# Side-chain swaps in a minibinder against an NADH dehydrogenase subunit

The target is the respiratory-chain NADH dehydrogenase 24 kDa subunit from Bacillota.

Target sequence: MKVTVCMGSRCTMMGANQIYDQLEYIANELCGPESELCSSKNLELNISKCLNLCKGENERKAPIVVIDDEIVYNATPQVVSEKVMEALRQDI

Starting binder: SHKAEMLGDWAYFMLRNMGSEEAYRMILEMVREKGKELGLSEETIEEILEMVREAYYSMETPLGFEYSLEEMRKHLEEGYEVFLELIAQN

Modelled complex:
């Protein structure tokens, strides 16, 4: 599964760092090599410059996280963690 | 003060986002510049600078993109404009 956190200026100020930190914790600690609960072996965690997704009508929809083909607007650590953990439990 | 706390928050968020030595030095410069524009005392500005220095040297892995110096400043300035918008909306 591919997860991309938008690190455009608005997304950063709206909490993108906290989302990325939670996902890194999931990848390295909760679903790390020694975990029996889940596996991050198939997780691709990326950051992206987001220069155009938070303009105009979408200005109020930051922060943005893209999970495979799904765009998550107004993303939170909780919502993104729930989606990612479900997939990583299946990758044991 | 409220402005001082929010300038510190901006600096920390940007440092965590870009975390390179070049970005760190640019953030320190901008704290001095923006702090003066906000009317903060030199003492308050120094407190914010000390917080940024402490955060940089205790910070684990920064997220970091490869930015040119021009791109770093643009990203920092755009983030600062969002911070000003957030203040104005309250």
């Amino acid at each position: 599964m591919k997860v991309t956190v938008c690190m455009g200026s608005r997304c950063t100020m709206m909490g993108a760092n906290q989302i990325y930190d939670q996902l890194e914790y999931i990848a390295n600690e909760l679903c790390g090599p020694e975990s029996e609960l889940c596996s991050s072996k198939n997780l691709e965690l990326n950051i992206s410059k987001c220069l155009n997704l938070c303009k105009g009508e979408n200005e109020r929809k930051a922060p943005i996280v893209v999970i495979d083909d799904e765009i998550v607007y107004n993303a939170t650590p909780q919502v993104v963690s729930e989606k990612v953990m479900e997939a990583l439990r299946q990758d044991i | 003060s409220h402005k001082a706390e929010m300038l510190g928050d901006w600096a920390y968020f940007m440092l965590r986002n870009m975390g390179s030595e070049e970005a760190y030095r640019m953030i320190l410069e901008m704290v001095r510049e923006k702090g003066k524009e906000l009317g903060l005392s030199e003492e308050t500005i120094e407190e914010i600078l000390e917080m940024v220095r402490e955060a940089y040297y205790s910070m684990e892995t920064p997220l970091g993109f490869e930015y040119s110096l021009e791109e770093m400043r643009k990203h920092l300035e755009e983030g600062y404009e969002v911070f000003l918008e957030l203040i104005a909306q309250n």

All structures and binding effects described here are computed predictions, not laboratory measurements.

## Leu63Met

The first mutant puts methionine in place of Leu63, a binder loop residue that rests against the target's Met7, Asn17 and Tyr20. The binder with Leu63Met is predicted to be comparable to the parent, meaning the best design so far, here the starting binder.

The methionine's contacts cannot be modelled reliably, though one greasy side chain may simply stand in for another. A tie leaves the parent in place.

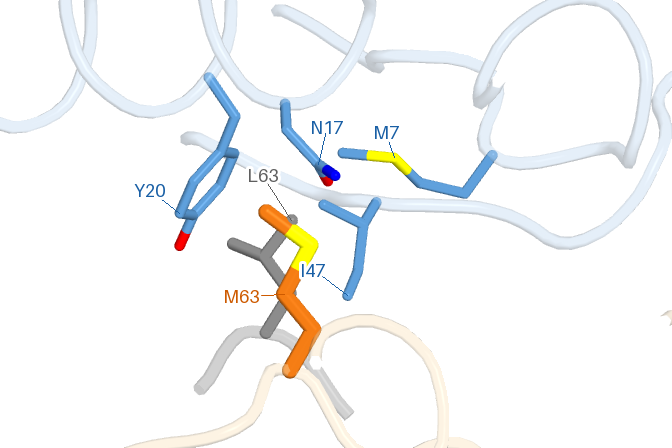
Leu63Met, with the old side chain in gray, the new one in orange, and target residues Met7, Asn17, Tyr20 and Ile47 in blue. In every panel, a dashed line is a polar contact in that particular model; the text follows the consensus of the predictions, so the two can differ.

## Leu63Tyr + Tyr67Gln

Here Leu63 becomes tyrosine, while Tyr67, a loop residue lying against the target's Lys49, becomes glutamine. Applied to the parent, the pair is predicted to disfavor binding.

Neither new residue has a dependable placement. Extra bulk at 63 or the missing ring at 67 could be responsible, and both swaps are dropped.

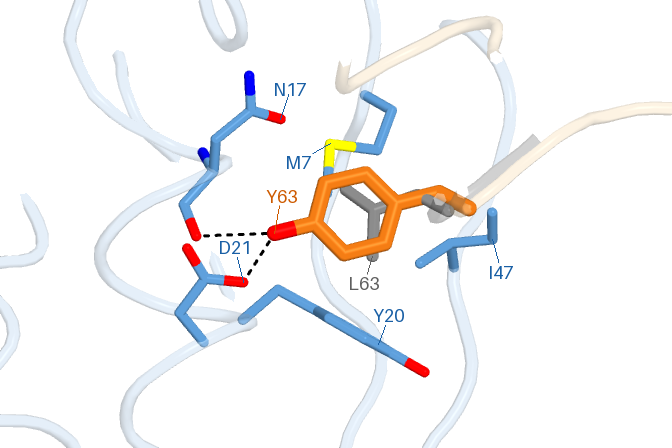
Leu63Tyr with target residues Met7, Asn17, Tyr20, Asp21 and Ile47.

## Glu78Leu

Glu78, on the binder's fourth helix, hydrogen-bonds to the target's Ser9. With leucine in its place, predicted binding suffers.

The resulting geometry is uncertain, but a leucine side chain cannot form hydrogen bonds and carries no charge, so the loss of polar character is a plausible cause. Glu78 stays.

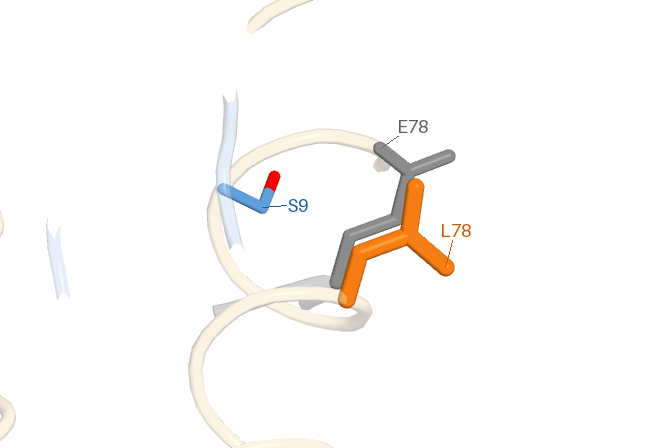
Glu78Leu with the target's Ser9.

## Glu78Gln + Gly79Ser

This mutant turns the same glutamate into glutamine and puts serine at neighboring Gly79, which only grazes the target's Ser9 and Met13. Our model estimates that the pair leaves binding about the same.

Ser79 settles against both target residues, while Gln78 hardly reaches Ser9. Elsewhere, binder Leu63 gains contact with target Ile47, but binder Met14 and Arg16 lose their packing against target Met13 and Asn17, respectively. Gains and losses may cancel, and the parent is retained.

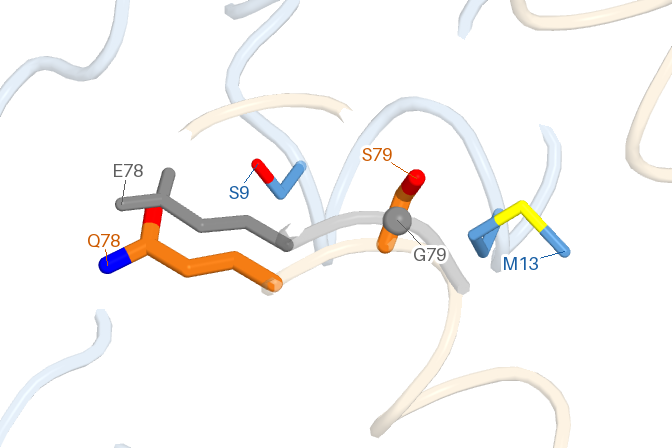
Glu78Gln + Gly79Ser with target residues Ser9 and Met13.

## Asn17His

The binder's own Asn17, on its first helix, both touches and hydrogen-bonds to the target's Thr12. Our model suggests that swapping it for histidine hinders recognition of the target.

No trustworthy structure emerges, but the larger ring may be unable to reproduce the small amide's hydrogen-bond geometry. The asparagine is kept.

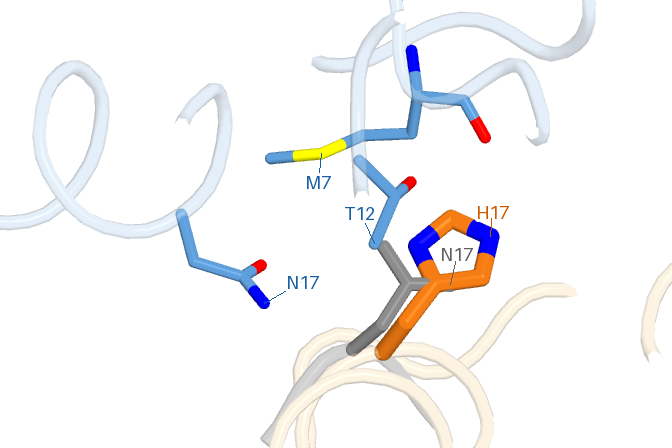
The binder's Asn17His swap with the target's Met7, Thr12 and Asn17.

## Phe65His

Phe65, in the binder's loop, spreads across the target's Met7, Ile47, Ser48 and Lys49. The binder with histidine here is computed to be on a par with the parent.

His65 still lies against Ile47, Ser48 and Lys49, giving up Met7 but gaining a hydrogen bond to the Ile47 backbone. That bond may offset the lost hydrophobic contact. The swap is not carried forward.

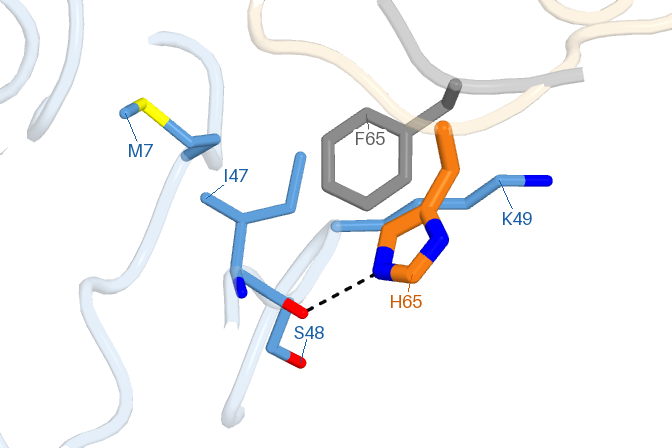
Phe65His with target residues Met7, Ile47, Ser48 and Lys49.

## Phe65Gln

Next, flexible, polar glutamine replaces the ring covering that same patch. Applied to the parent, Phe65Gln is predicted to be roughly binding-neutral.

Its contacts remain unresolved, but the tie suggests that an aromatic ring is not essential here. The parent is unchanged.

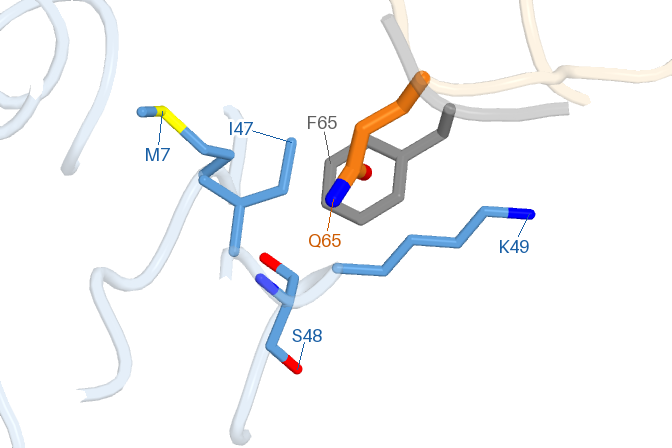
Phe65Gln with target residues Met7, Ile47, Ser48 and Lys49.

## Phe65Ile

Branched, aliphatic isoleucine now takes the place of Phe65 over the target's Met7 and its Ile47 to Lys49 stretch. With this swap, predicted binding improves greatly.

Ile65 holds on to Met7, Ile47 and Lys49 but leaves Ser48, and binder Arg16 stops packing against target Asn17. The contacts alone do not explain so large a gain. Perhaps a compact hydrophobic side chain fits the patch more snugly than either a flat ring or a polar amide. This mutant becomes the parent.

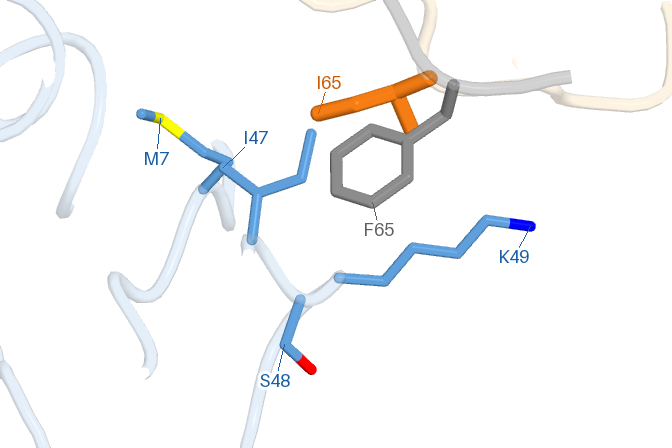
Phe65Ile with target residues Met7, Ile47, Ser48 and Lys49.

## Arg16Lys + Glu78Leu

Arg16, on the first helix, forms a salt bridge with the target's Asp21. It becomes lysine, while Glu78, the partner of target Ser9, becomes leucine. Our model estimates that the pair sharply diminishes binding.

Lys16 preserves the salt bridge and leans on target Asn17, whereas Leu78 loses the hydrogen bond and only brushes Ser9. Glu78Leu is unfavorable alone and probably contributes, but the lysine's share cannot be separated. Neither is kept.

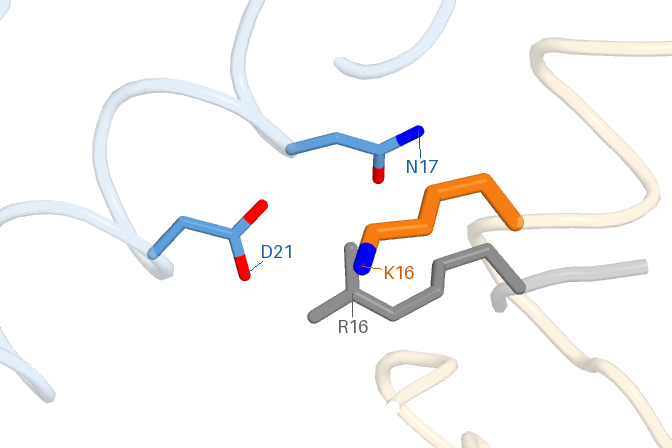
Arg16Lys with target residues Asn17 and Asp21.

## Phe13Asn + Thr61Lys

Phe13, on the binder's first helix, sits against the target's Met13, while Thr61 in the loop has no lasting target contact. Our model suggests that changing them to asparagine and lysine, respectively, enhances recognition of the target.

Asn13 trades the Met13 packing for a hydrogen bond to target Asn17, and Lys61 likewise finds no steady partner. The new bond is an appealing explanation, but Lys61 could act through overall charge or loop shape, so the credit belongs to the pair. Both join Ile65 in the parent.

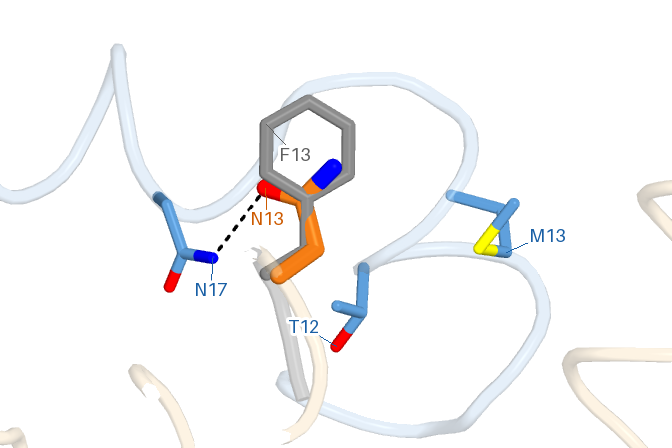
Phe13Asn with target residues Thr12, Met13 and Asn17.

## His75Thr

His75, on the fourth helix, nestles against the target's Gly8 and Ser9 and hydrogen-bonds to Ser9, partly through backbone atoms. The binder with His75Thr is predicted to be a weaker hit than the parent.

Thr75 retains only the backbone hydrogen bond. In addition, binder Asn13 loses its bond to target Asn17, and binder Asn17 its packing against target Thr12. Threonine is probably too short to fill this site, which may also unsettle the first helix. His75 stays.

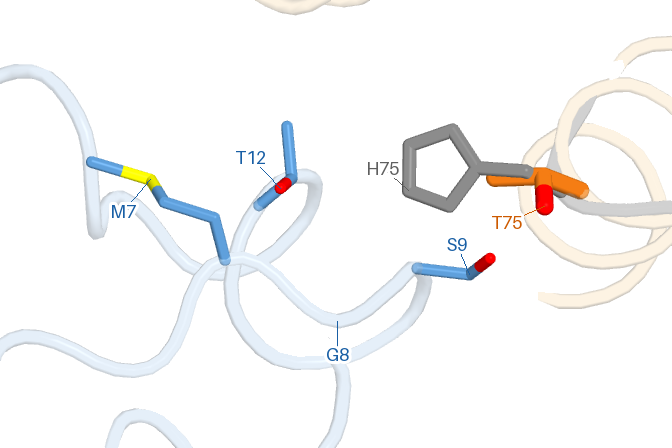
His75Thr with target residues Met7, Gly8, Ser9 and Thr12.

## Arg16Gln + Leu63Tyr

Glutamine replaces Arg16, the salt-bridge partner of target Asp21, and tyrosine replaces Leu63, which in this parent touches target Met7 and Tyr20. Applied together, the swaps are expected to disfavor binding.

Gln16 hydrogen-bonds to the target's Asn17 and Asp21. Tyr63 lies against target Met7, Asn17, Tyr20 and Ile47 and bonds to Asp21 and the Asn17 backbone, while binder Asn13 gains a backbone bond with that same asparagine. A richer network need not be a better one: it may not repay the lost charge pair or the cost of burying polar groups. The parent stands.

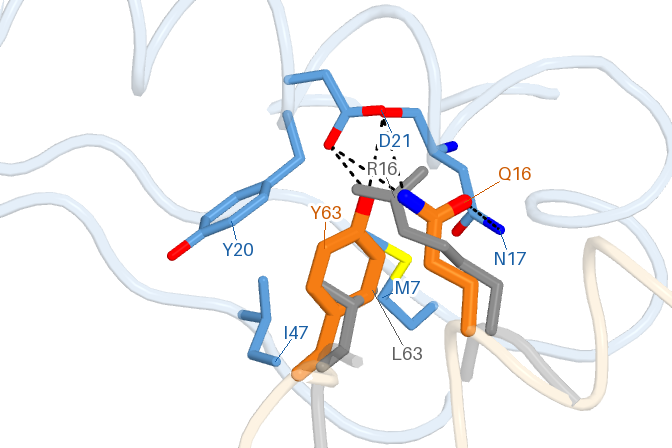
Arg16Gln + Leu63Tyr with target residues Met7, Asn17, Tyr20, Asp21 and Ile47.

## Leu63Asp

This mutant exchanges the leucine beside target Met7 and Tyr20 for short, negatively charged aspartate. In the case of Leu63Asp, modelled binding suffers.

Asp63 leaves both residues and merely skims target Ile47. Binder Asn13 and Arg16 gain contact with target Asn17, while binder Asn17 loses its packing against Thr12. A carboxylate probably suits this largely hydrophobic patch poorly, since it is costly to strip of water. Leucine remains.

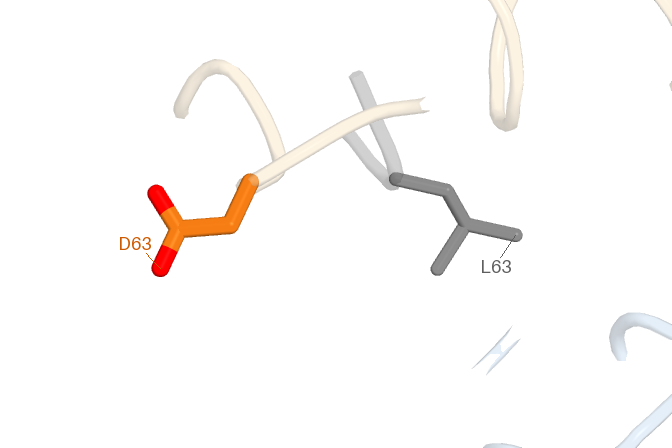
Leu63Asp, with the old binder laid onto the new pose and no target residue close enough to be drawn.

## Trp10Met + Arg16Asn

On the first helix, Trp10, which presses against the target's Met13, becomes methionine, and Arg16, paired with target Asp21, becomes asparagine. Our model estimates that the combination diminishes binding.

Met10 still meets Met13, and Asn16 hydrogen-bonds to target Asn17, but the salt bridge is gone. That loss is a likely contributor, although giving up tryptophan's broad surface could matter too. Both swaps are set aside.

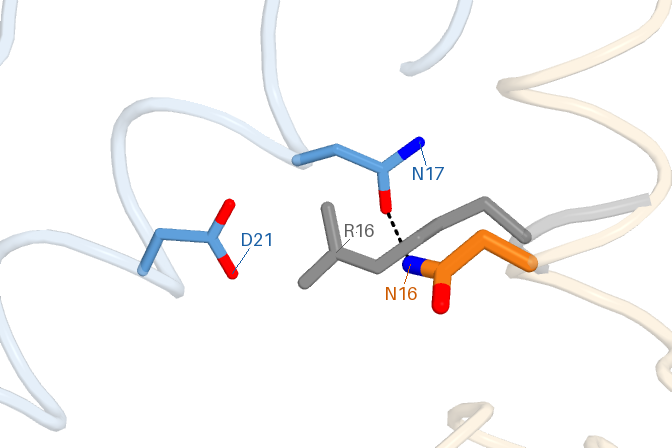
Arg16Asn with target residues Asn17 and Asp21.

## Glu78Thr + Gly79Val

In the current parent, Glu78 makes only glancing contact with the target's Ser9, as does Gly79 with Ser9 and Met13. Our model suggests that threonine at 78 together with valine at 79 severely hinders recognition of the target.

Neither can be placed with confidence. Adjacent beta-branched residues may strain the fourth helix, valine may crowd the target, or the lost negative charge may count. The parent carries on unchanged.

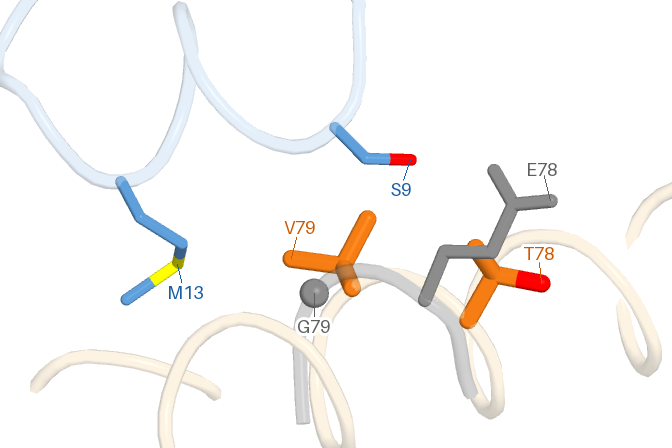
Glu78Thr + Gly79Val with target residues Ser9 and Met13.

## Glu78Arg

Arginine reverses the charge of Glu78, at the fringe of target Ser9. The binder with Glu78Arg is predicted to be a far weaker hit than the parent.

Without a reliable bound structure, the reason is tentative. The target's Arg10 lies nearby and might favor an acidic neighbor while repelling a basic one, which would make position 78 sensitive despite its light contact. Glutamate is retained.

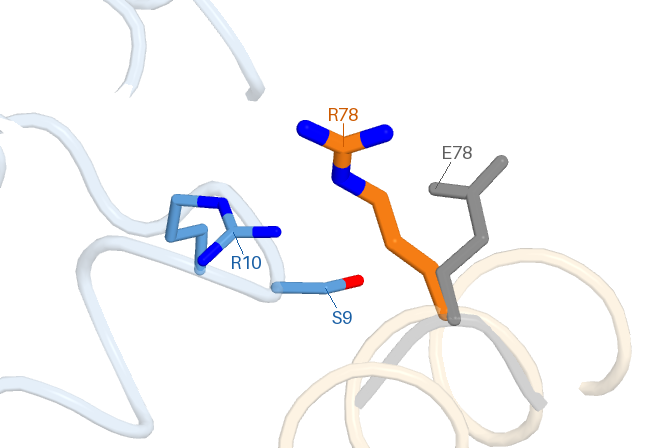
Glu78Arg, with the mutant laid onto the parent's pose, shown with target residues Ser9 and Arg10.

## Tyr67His

Histidine brings a smaller, more polar ring to the loop site where Tyr67 lies along the target's Lys49. Applied to the parent, Tyr67His is computed to disfavor binding strongly.

His67 scarcely reaches Lys49, although binder Asn13 gains a backbone hydrogen bond with target Asn17. Tyrosine's larger face probably covers the hydrocarbon stem of the lysine in a way histidine cannot. Tyr67 stays.

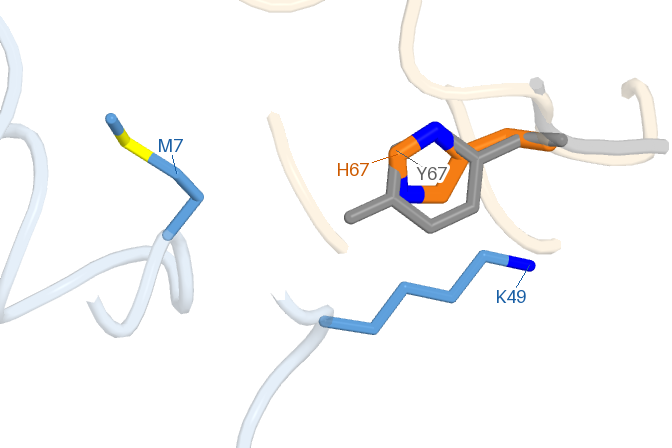
Tyr67His with target residues Met7 and Lys49.

## Phe83Met

Phe83, on the fourth helix, makes only marginal contact with the target's Met13. When it becomes methionine, predicted binding improves.

Met83 now packs against Met13. Its flexible chain can presumably bend toward a surface that the rigid ring approaches poorly, while remaining hydrophobic. The swap is added to the parent.

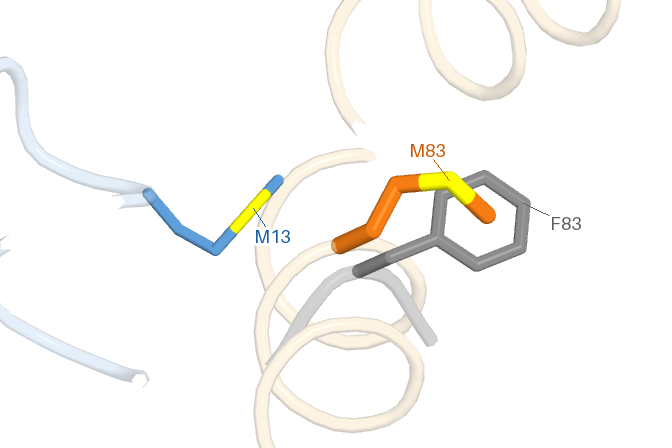
Phe83Met with the target's Met13.

## Leu86Phe

Leu86, about a turn farther along the same helix, rests against the target's Met14. Our model estimates that replacing it with phenylalanine diminishes binding.

Phe86 keeps no consistent contact with the target, suggesting that the bulkier ring cannot settle where leucine does. The parent keeps Leu86.

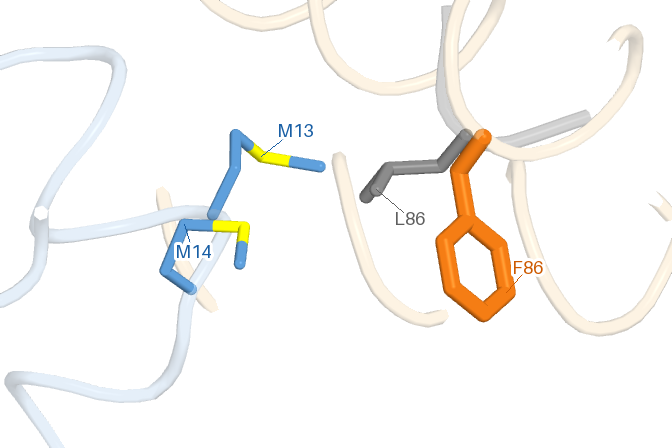
Leu86Phe with target residues Met13 and Met14.

## Phe13Asn + Thr61Lys + Phe65Ile + Phe83Met

The best design of the series carries these four swaps. It is predicted to bind far better than the starting binder, and its interface is modelled with confidence.

Final binder: SHKAEMLGDWAYNMLRNMGSEEAYRMILEMVREKGKELGLSEETIEEILEMVREAYYSMEKPLGIEYSLEEMRKHLEEGYEVMLELIAQN

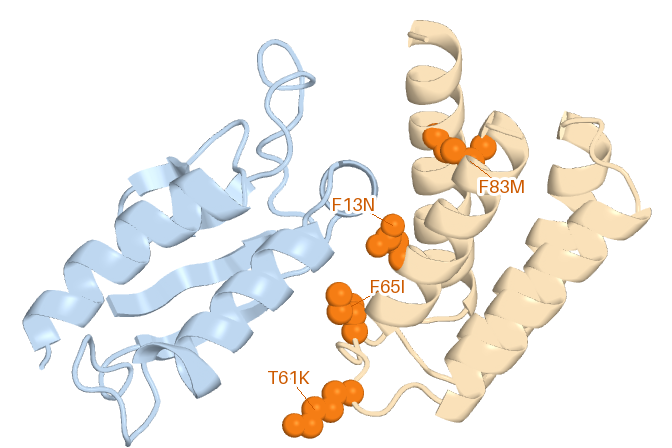
The whole final complex, with the target in pale blue, the binder in pale orange, and the side chains from Phe13Asn + Thr61Lys + Phe65Ile + Phe83Met as orange spheres.

## What this target wants from a binder

In the binder's loop, the predictions favor medium-sized hydrophobic side chains: leucine at 63 against target Met7, Tyr20 and Ile47, with methionine tolerated, and isoleucine at 65 against Met7, Ile47 and Lys49. They also favor the broad ring of Tyr67 beside that lysine.

Around the target's Met13, they favor a hydrophobic cluster of binder Trp10, Met14, Val82 and Met83, with Leu86 covering the target's Met14. Fit appears to matter more than bulk, since phenylalanine ranks below a nonaromatic side chain at each of positions 65, 83 and 86.

Polar contacts complete the modelled interface. Binder Asn13 bonds to target Asn17, binder Asn17 to target Thr12 and Asn17, and His75 to target Ser9, while Arg16 and Glu85 form salt bridges with target Asp21 and Arg10, respectively. The evidence is uneven: Asn13 is tested only alongside Lys61, Arg16 is never changed alone, and binder Met14, Val82 and Glu85 are never varied.

The predictions argue against aspartate at 63, histidine at 17 or 67, threonine at 75, and leucine or arginine in place of Glu78. Paired swaps also suggest caution with tyrosine at 63, with replacing Arg16, and with beta-branched residues at 78 and 79.